Interviewer: The target is a DUF1330 domain-containing protein from Mycolicibacterium.

Target sequence: MNGERPDLEALSRLPADRPVVMVNLMKFTAQGRDGYQRYVDEATPHLKRIGARVRYAGDRRESVLGSDVWWDAIMVVEYPSPQAFIDMVTDPGYRDAHRLRNDALERHELIATTAWS

Starting minibinder: VTLAKLYLKLYDILTLADEHKDEGNKDIEDEIMRLASDLYNRLLKKYKKSKDPKERAAIARSMANAAYLYRKAQ

A model of the two together, with the target as the first chain:
């Protein structure tokens, strides 16, 4: 939907020469899990091109401690720099993948982190 | 205009292309995508590598004008 404009200025406040690890929290539409797999397939060449690496992806199962969560799945992707993420998401060649992703998700949050190690 | 704001303008131009695609306006969508590709190339190859404030300002003005013209064409 139109309200998912990423705050690219927030990324400019991160160390430019360090990796950023993007935590994706996702709630799929009714048929969205299959649509998200198509997105992953389409996005893979772009991730490889910019040097990004999927660190983890998994389905939410049980809330062992804390509140119930709204998201169905988590995907953790390491980018070699904040600029690498910006370059990918603003590349016109990534647009078809971006549309596939948006169509698959009912709700999404994307949180930039820096690794402890 | 900061570099991050230029990237946001590019993102907004890509969003505009999606809106025209959804409305069935293929010719307008294609023009916007041509513009977006040109602006992206300028950002990656010229703006980020240029240390000359005049070149950076010229690229920024070109991007702002292109975005304005497409918004006006709506």

All structures and outcomes here are computed predictions, not measurements.

What does the binder mutation D18Q do?

Designer: D18, in the first helix, forms salt bridges with the target's R95 and R99. With glutamine there, predicted affinity decreases sharply, and the binder can't be placed reliably. An uncharged amide probably can't stand in for a carboxylate serving two arginines.

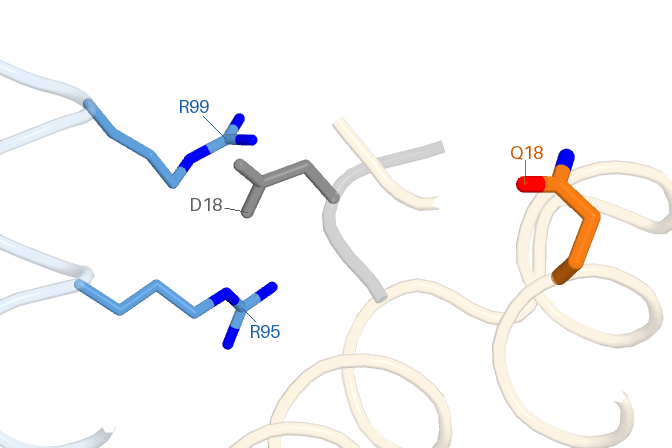
D18Q near target R95 and R99, overlaid on the earlier pose, with the old side chain gray, the new one orange and target residues blue. Only one of the repeated predictions is pictured each time, with dashes for its possible hydrogen bonds; the text follows the consensus of the predictions, so the two can differ.

Interviewer: What about E29Q, in the binder's second helix?

Designer: E29 lies against target R95 and forms a salt bridge with it. The mutation is predicted to be harmless, with no real gain, so the starting design remains the running best. Q29 loses touch with the target and the binder repositions. Its L14 and T15 now reach R95, which may compensate.

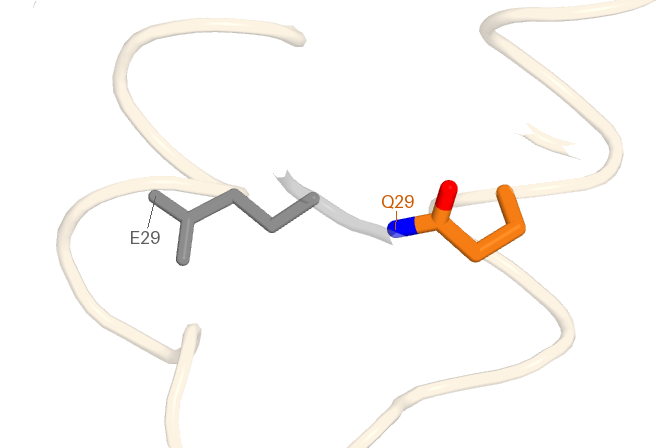
E29Q, with the old binder overlaid on the new pose and no target residue near enough to show.

Interviewer: And A4I, near the beginning of the first helix?

Designer: A4 touches target E9. This variant comes out level in the prediction and isn't kept. Isoleucine also reaches target L8 and S12, but the binder shifts, gaining some contacts and losing others, including its Y7 hydrogen bond to target D87. The exchange seems to cancel out.

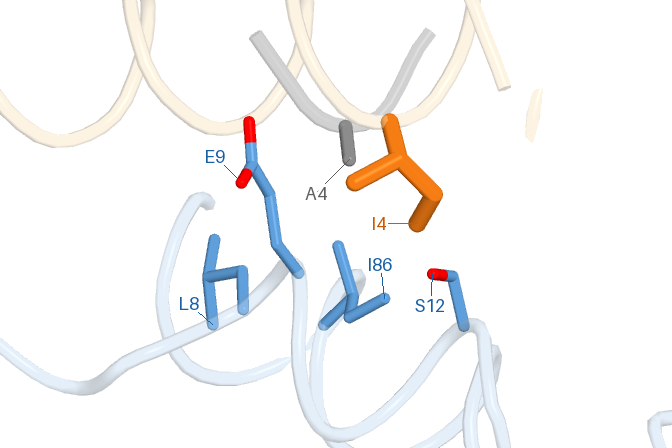
A4I beside target L8, E9, S12 and I86.

Interviewer: How does D22Y fare?

Designer: D22, in the loop after the binder's first helix, forms a salt bridge with target R99. Tyrosine is predicted to be very harmful, leaving the binding arrangement uncertain. A bulky, neutral ring may be a poor replacement for a short acid in this loop.

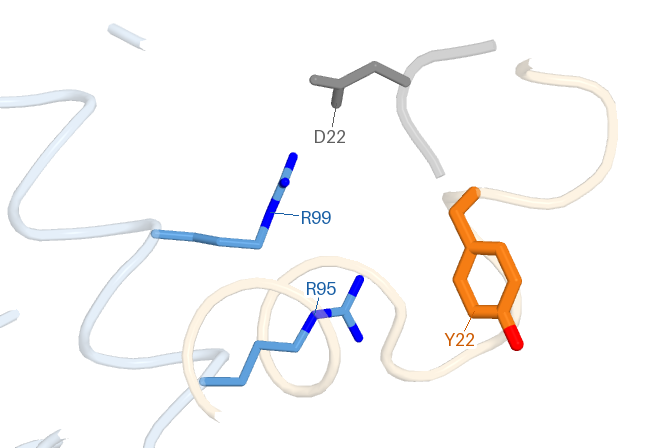
D22Y near target R95 and R99, overlaid on the earlier pose.

Interviewer: And D22E, at the same position?

Designer: This lengthens the acid that pairs with target R99 by one carbon. The variant comes out far behind in the prediction, again without a dependable placement. Charge alone isn't enough. Taking both mutations together, I infer that aspartate's short reach or its effect on loop shape matters.

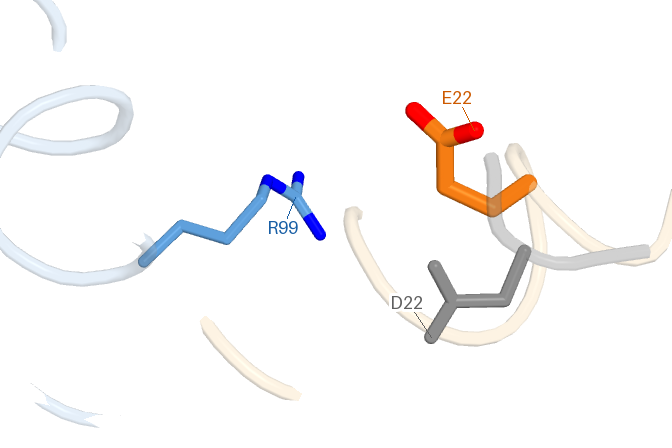
D22E beside target R99.

Interviewer: What happens with E29N?

Designer: It replaces the binder glutamate lying against target R95 with a shorter amide. Predicted affinity decreases, and the model has no firm answer for where the binder sits. Since glutamine is tolerated, lost charge can't be the whole explanation. Asparagine's shorter length or weaker preference for helices may be responsible.

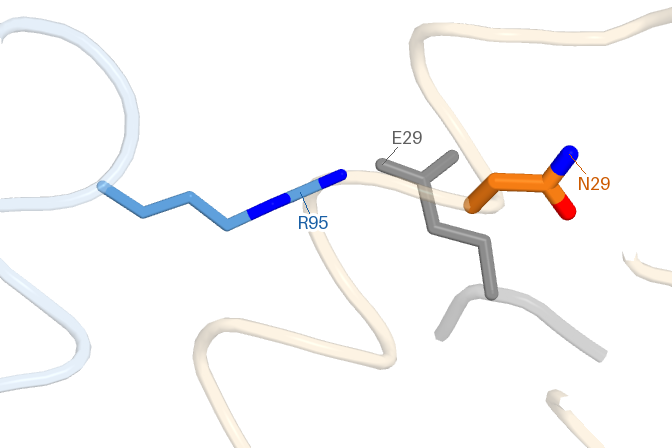
E29N near target R95, overlaid on the earlier pose.

Interviewer: What does K5L do in the binder's first helix?

Designer: K5 rests against target E9. Leucine is predicted to be harmful, and the docking becomes doubtful. Although the original contact isn't a salt bridge, a flexible, positive side chain probably suits this acidic neighbor better than a branched hydrocarbon.

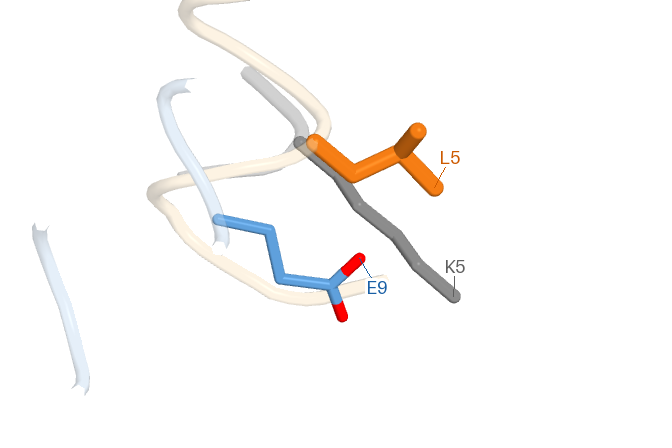
K5L beside target E9.

Interviewer: How about Y7W, in the same helix?

Designer: Y7 hydrogen-bonds to target Q83 and D87 and lies against Q83, I86 and T90. Predicted affinity decreases steeply with tryptophan, and no trustworthy complex emerges. The larger ring lacks tyrosine's hydroxyl and may not fit this stretch of target helix.

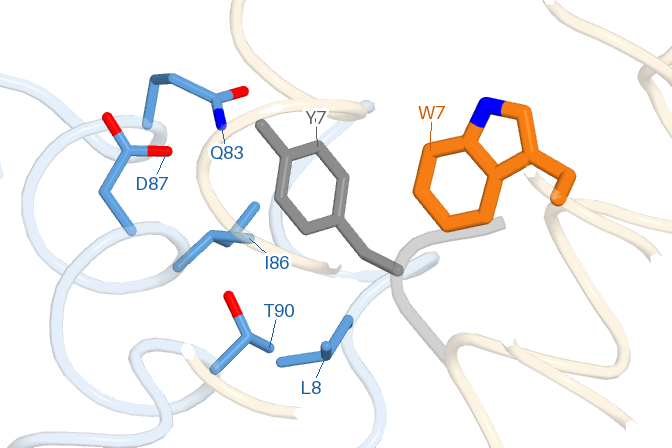
Y7W near target L8, Q83, I86, D87 and T90, overlaid on the earlier pose.

Interviewer: And L8W, one residue along?

Designer: The binder's L8 nestles against the target's R5, L8 and E9. The prediction puts this variant far behind, with its position on the target unresolved. Both side chains are hydrophobic, so I suspect size: tryptophan may crowd a space that leucine already fills.

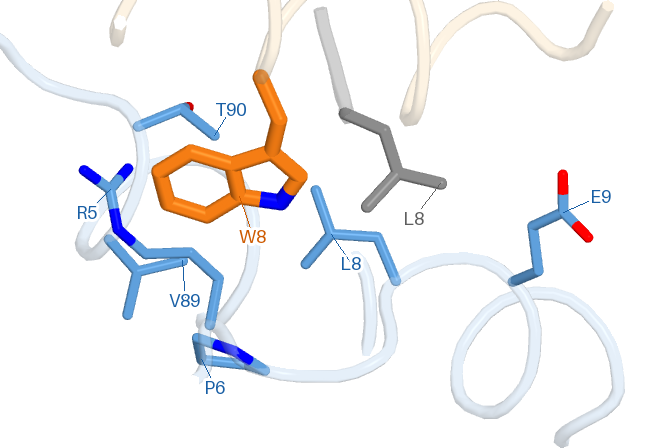
L8W beside target R5, P6, L8, E9, V89 and T90.

Interviewer: What about L14W?

Designer: L14, farther along the binder's first helix, touches target T90 and P92. This mutation is predicted to be strongly harmful, and the model can't dock the variant convincingly. A broad, rigid ring might hold the helix away from the target, disturbing neighboring contacts too.

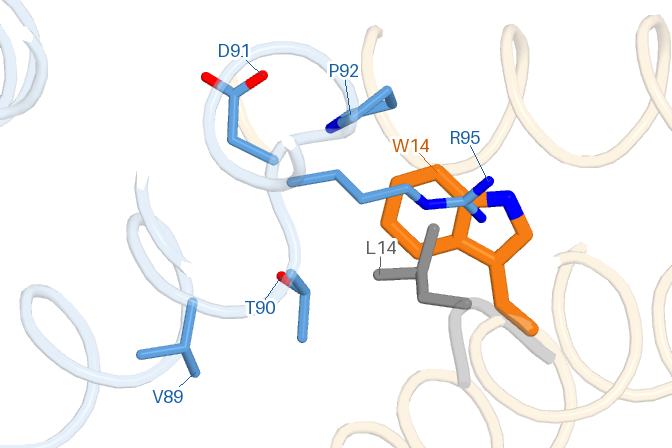
L14W beside target V89, T90, D91, P92 and R95.

Interviewer: What does S62A do, in the binder's third helix?

Designer: S62 has no consistent contact with the target. Predicted affinity increases greatly, and this variant becomes the running best. A62 makes no lasting contact either, but the binder settles differently. Its Y11 gains a hydrogen bond to the backbone of target E4 and touches V89, while its L14 reaches R95. Its Y7 lets go of target D87 and T90, and the two L8 residues separate. These exchanges don't clearly explain so large a gain. Alanine favors helices more than serine does, so it may steady the binder's own fold.

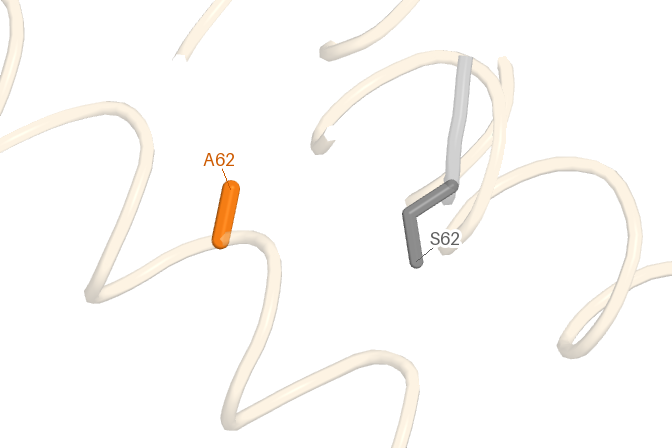
S62A, with the old binder overlaid on the new pose and no target residue near enough to show.

Interviewer: With S62A carried forward, what about Y7D?

Designer: The binder's Y7 now hydrogen-bonds to target Q83 and touches Q83 and I86. Aspartate comes out well behind the running best in the prediction, by a large margin, and its docking is unreliable. It removes the ring and puts a charge near hydrophobic I86. Considering tryptophan as well, this site seems to want a ring of tyrosine's size.

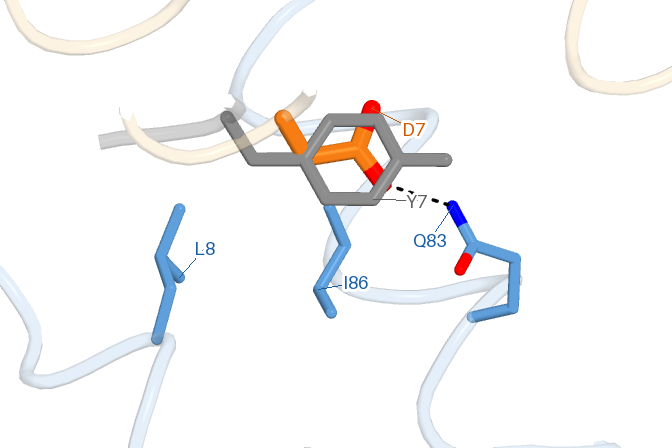
Y7D beside target L8, Q83 and I86.

Interviewer: And K21R, in the binder's loop?

Designer: In the running best, K21 forms a salt bridge with target D96 while sitting close to the positive R99. Predicted affinity decreases drastically, and the binder's placement is unclear. Arginine keeps the charge, but its broader tip may be awkward so near a target arginine.

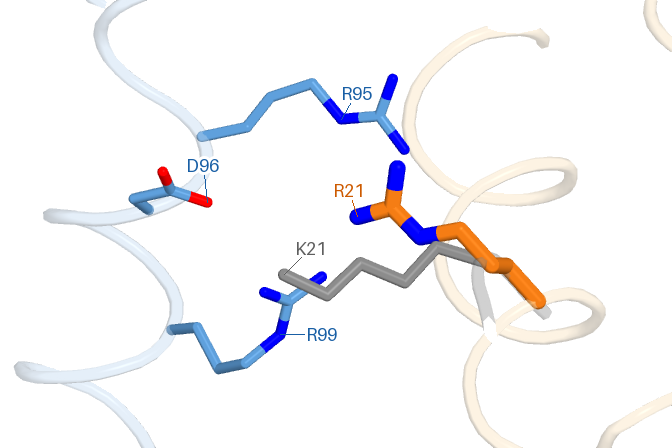
K21R beside target R95, D96 and R99.

Interviewer: How does E19I fare?

Designer: E19, at the end of the binder's first helix, makes no regular contact with the target. The mutation is predicted to be severely harmful, with no credible docking. Interface contacts don't explain this. A beta-branched, hydrophobic residue might disturb the helix end and the loop that follows.

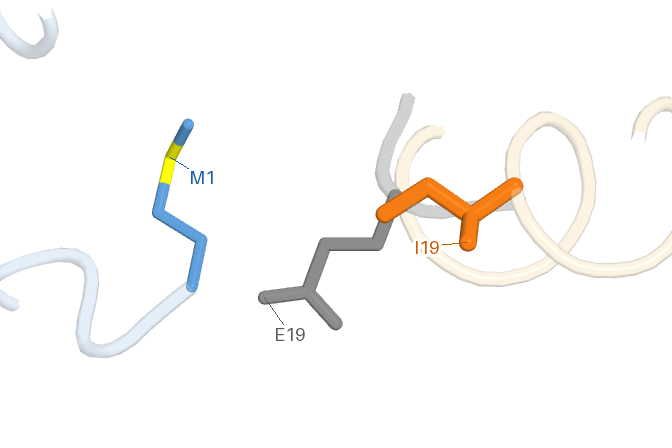
E19I near target M1, overlaid on the earlier pose.

Interviewer: What happens with A4P?

Designer: The binder's A4 still touches target E9. Proline is predicted to be helpful, so it joins S62A in the running best. P4 contacts target E9 and S12. The binder's L8 regains target L8 and its Y11 meets target R5, although its Y7 loses the hydrogen bond to target Q83. Proline is often accommodated in a helix's first turn. Since isoleucine also reaches S12 without benefit, proline's compactness and rigidity may matter more than that contact.

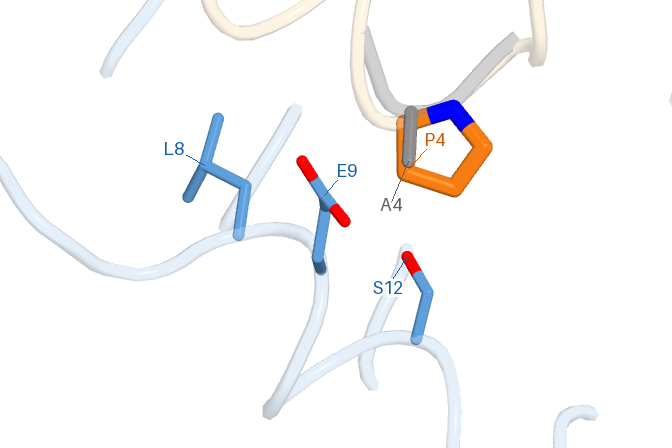
A4P beside target L8, E9 and S12.

Interviewer: And K21Q on that design?

Designer: The binder's K21 still pairs with target D96, close to R99. Predicted affinity is essentially unchanged, and the running best keeps lysine. Q21 no longer engages the target, so losing an attraction may be offset by losing a repulsion. That fits the arginine variant, which keeps the repulsion and adds bulk.

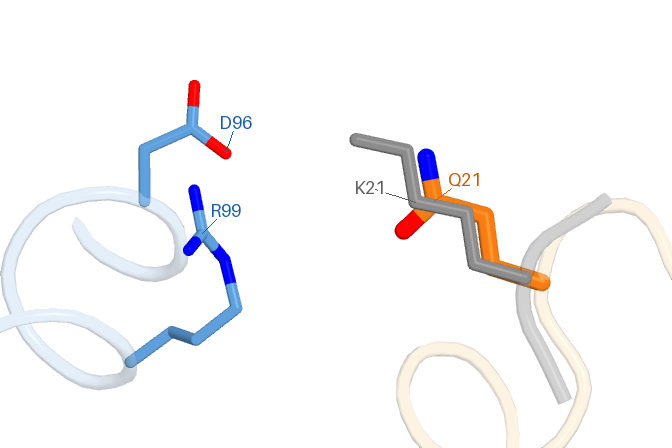
K21Q beside target D96 and R99.

Interviewer: What about P4R?

Designer: The binder's P4 rests against target E9 and S12. Arginine comes out behind in the prediction, so proline stays. R4 keeps both contacts and adds target I86, but forms no salt bridge with E9. It probably gives up useful rigidity while bringing a charged side chain against a hydrophobic one. As with isoleucine, touching more of the target doesn't ensure a gain.

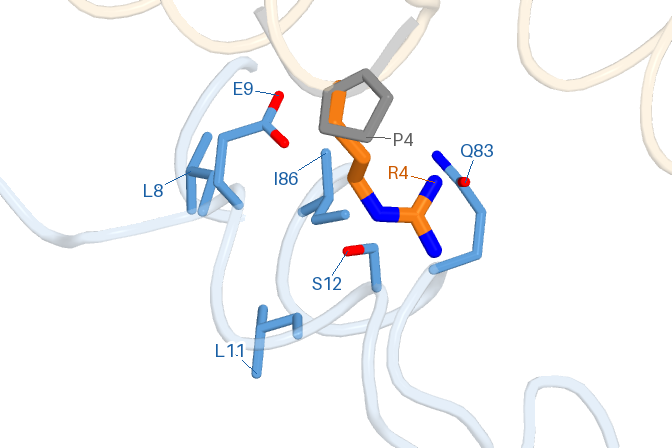
P4R beside target L8, E9, L11, S12, Q83 and I86.

Interviewer: Which design is best overall?

Designer: The one carrying A4P and S62A. It comes out far ahead of the start in the prediction, and its interface is modelled with confidence.

Final sequence: VTLPKLYLKLYDILTLADEHKDEGNKDIEDEIMRLASDLYNRLLKKYKKSKDPKERAAIARAMANAAYLYRKAQ

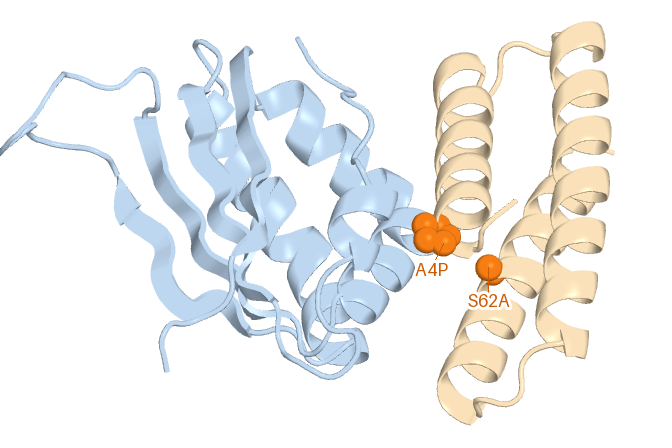
The final complex, with the target pale blue, the binder pale orange and the side chains that differ from the start as orange spheres.

Interviewer: What does this target want from a binder?

Designer: The predictions favor a helix with closely fitted side chains, followed by acidic residues. At one end, binder P4 and K5 meet target E9, and binder L8 lies against target R5 and L8. Binder Y7 covers target Q83 and I86, while binder L14 meets target T90, P92 and R95. At the other end, binder D18 pairs with target R95 and R99. Aspartate is also favored at binder position 22, although its salt bridge is absent from the final model.

Other modelled contacts are untested by mutation. Binder Y11, D12 and T15 make polar contacts with target H98, R5 and R95, respectively. In the third helix, binder R61 pairs with target D87, and binder N65 and Y68 touch target P92.

The predictions also favor proline at binder position 4 and alanine at 62, possibly for the shape they give the binder. Glutamine is tolerated at 21 and 29. They argue against tryptophan at 7, 8 or 14, aspartate at 7, neutralizing D18, arginine at 4 or 21, leucine at 5 and asparagine at 29. They also warn against assuming that a similar side chain or a position without contacts is safe to change, as D22E and E19I show.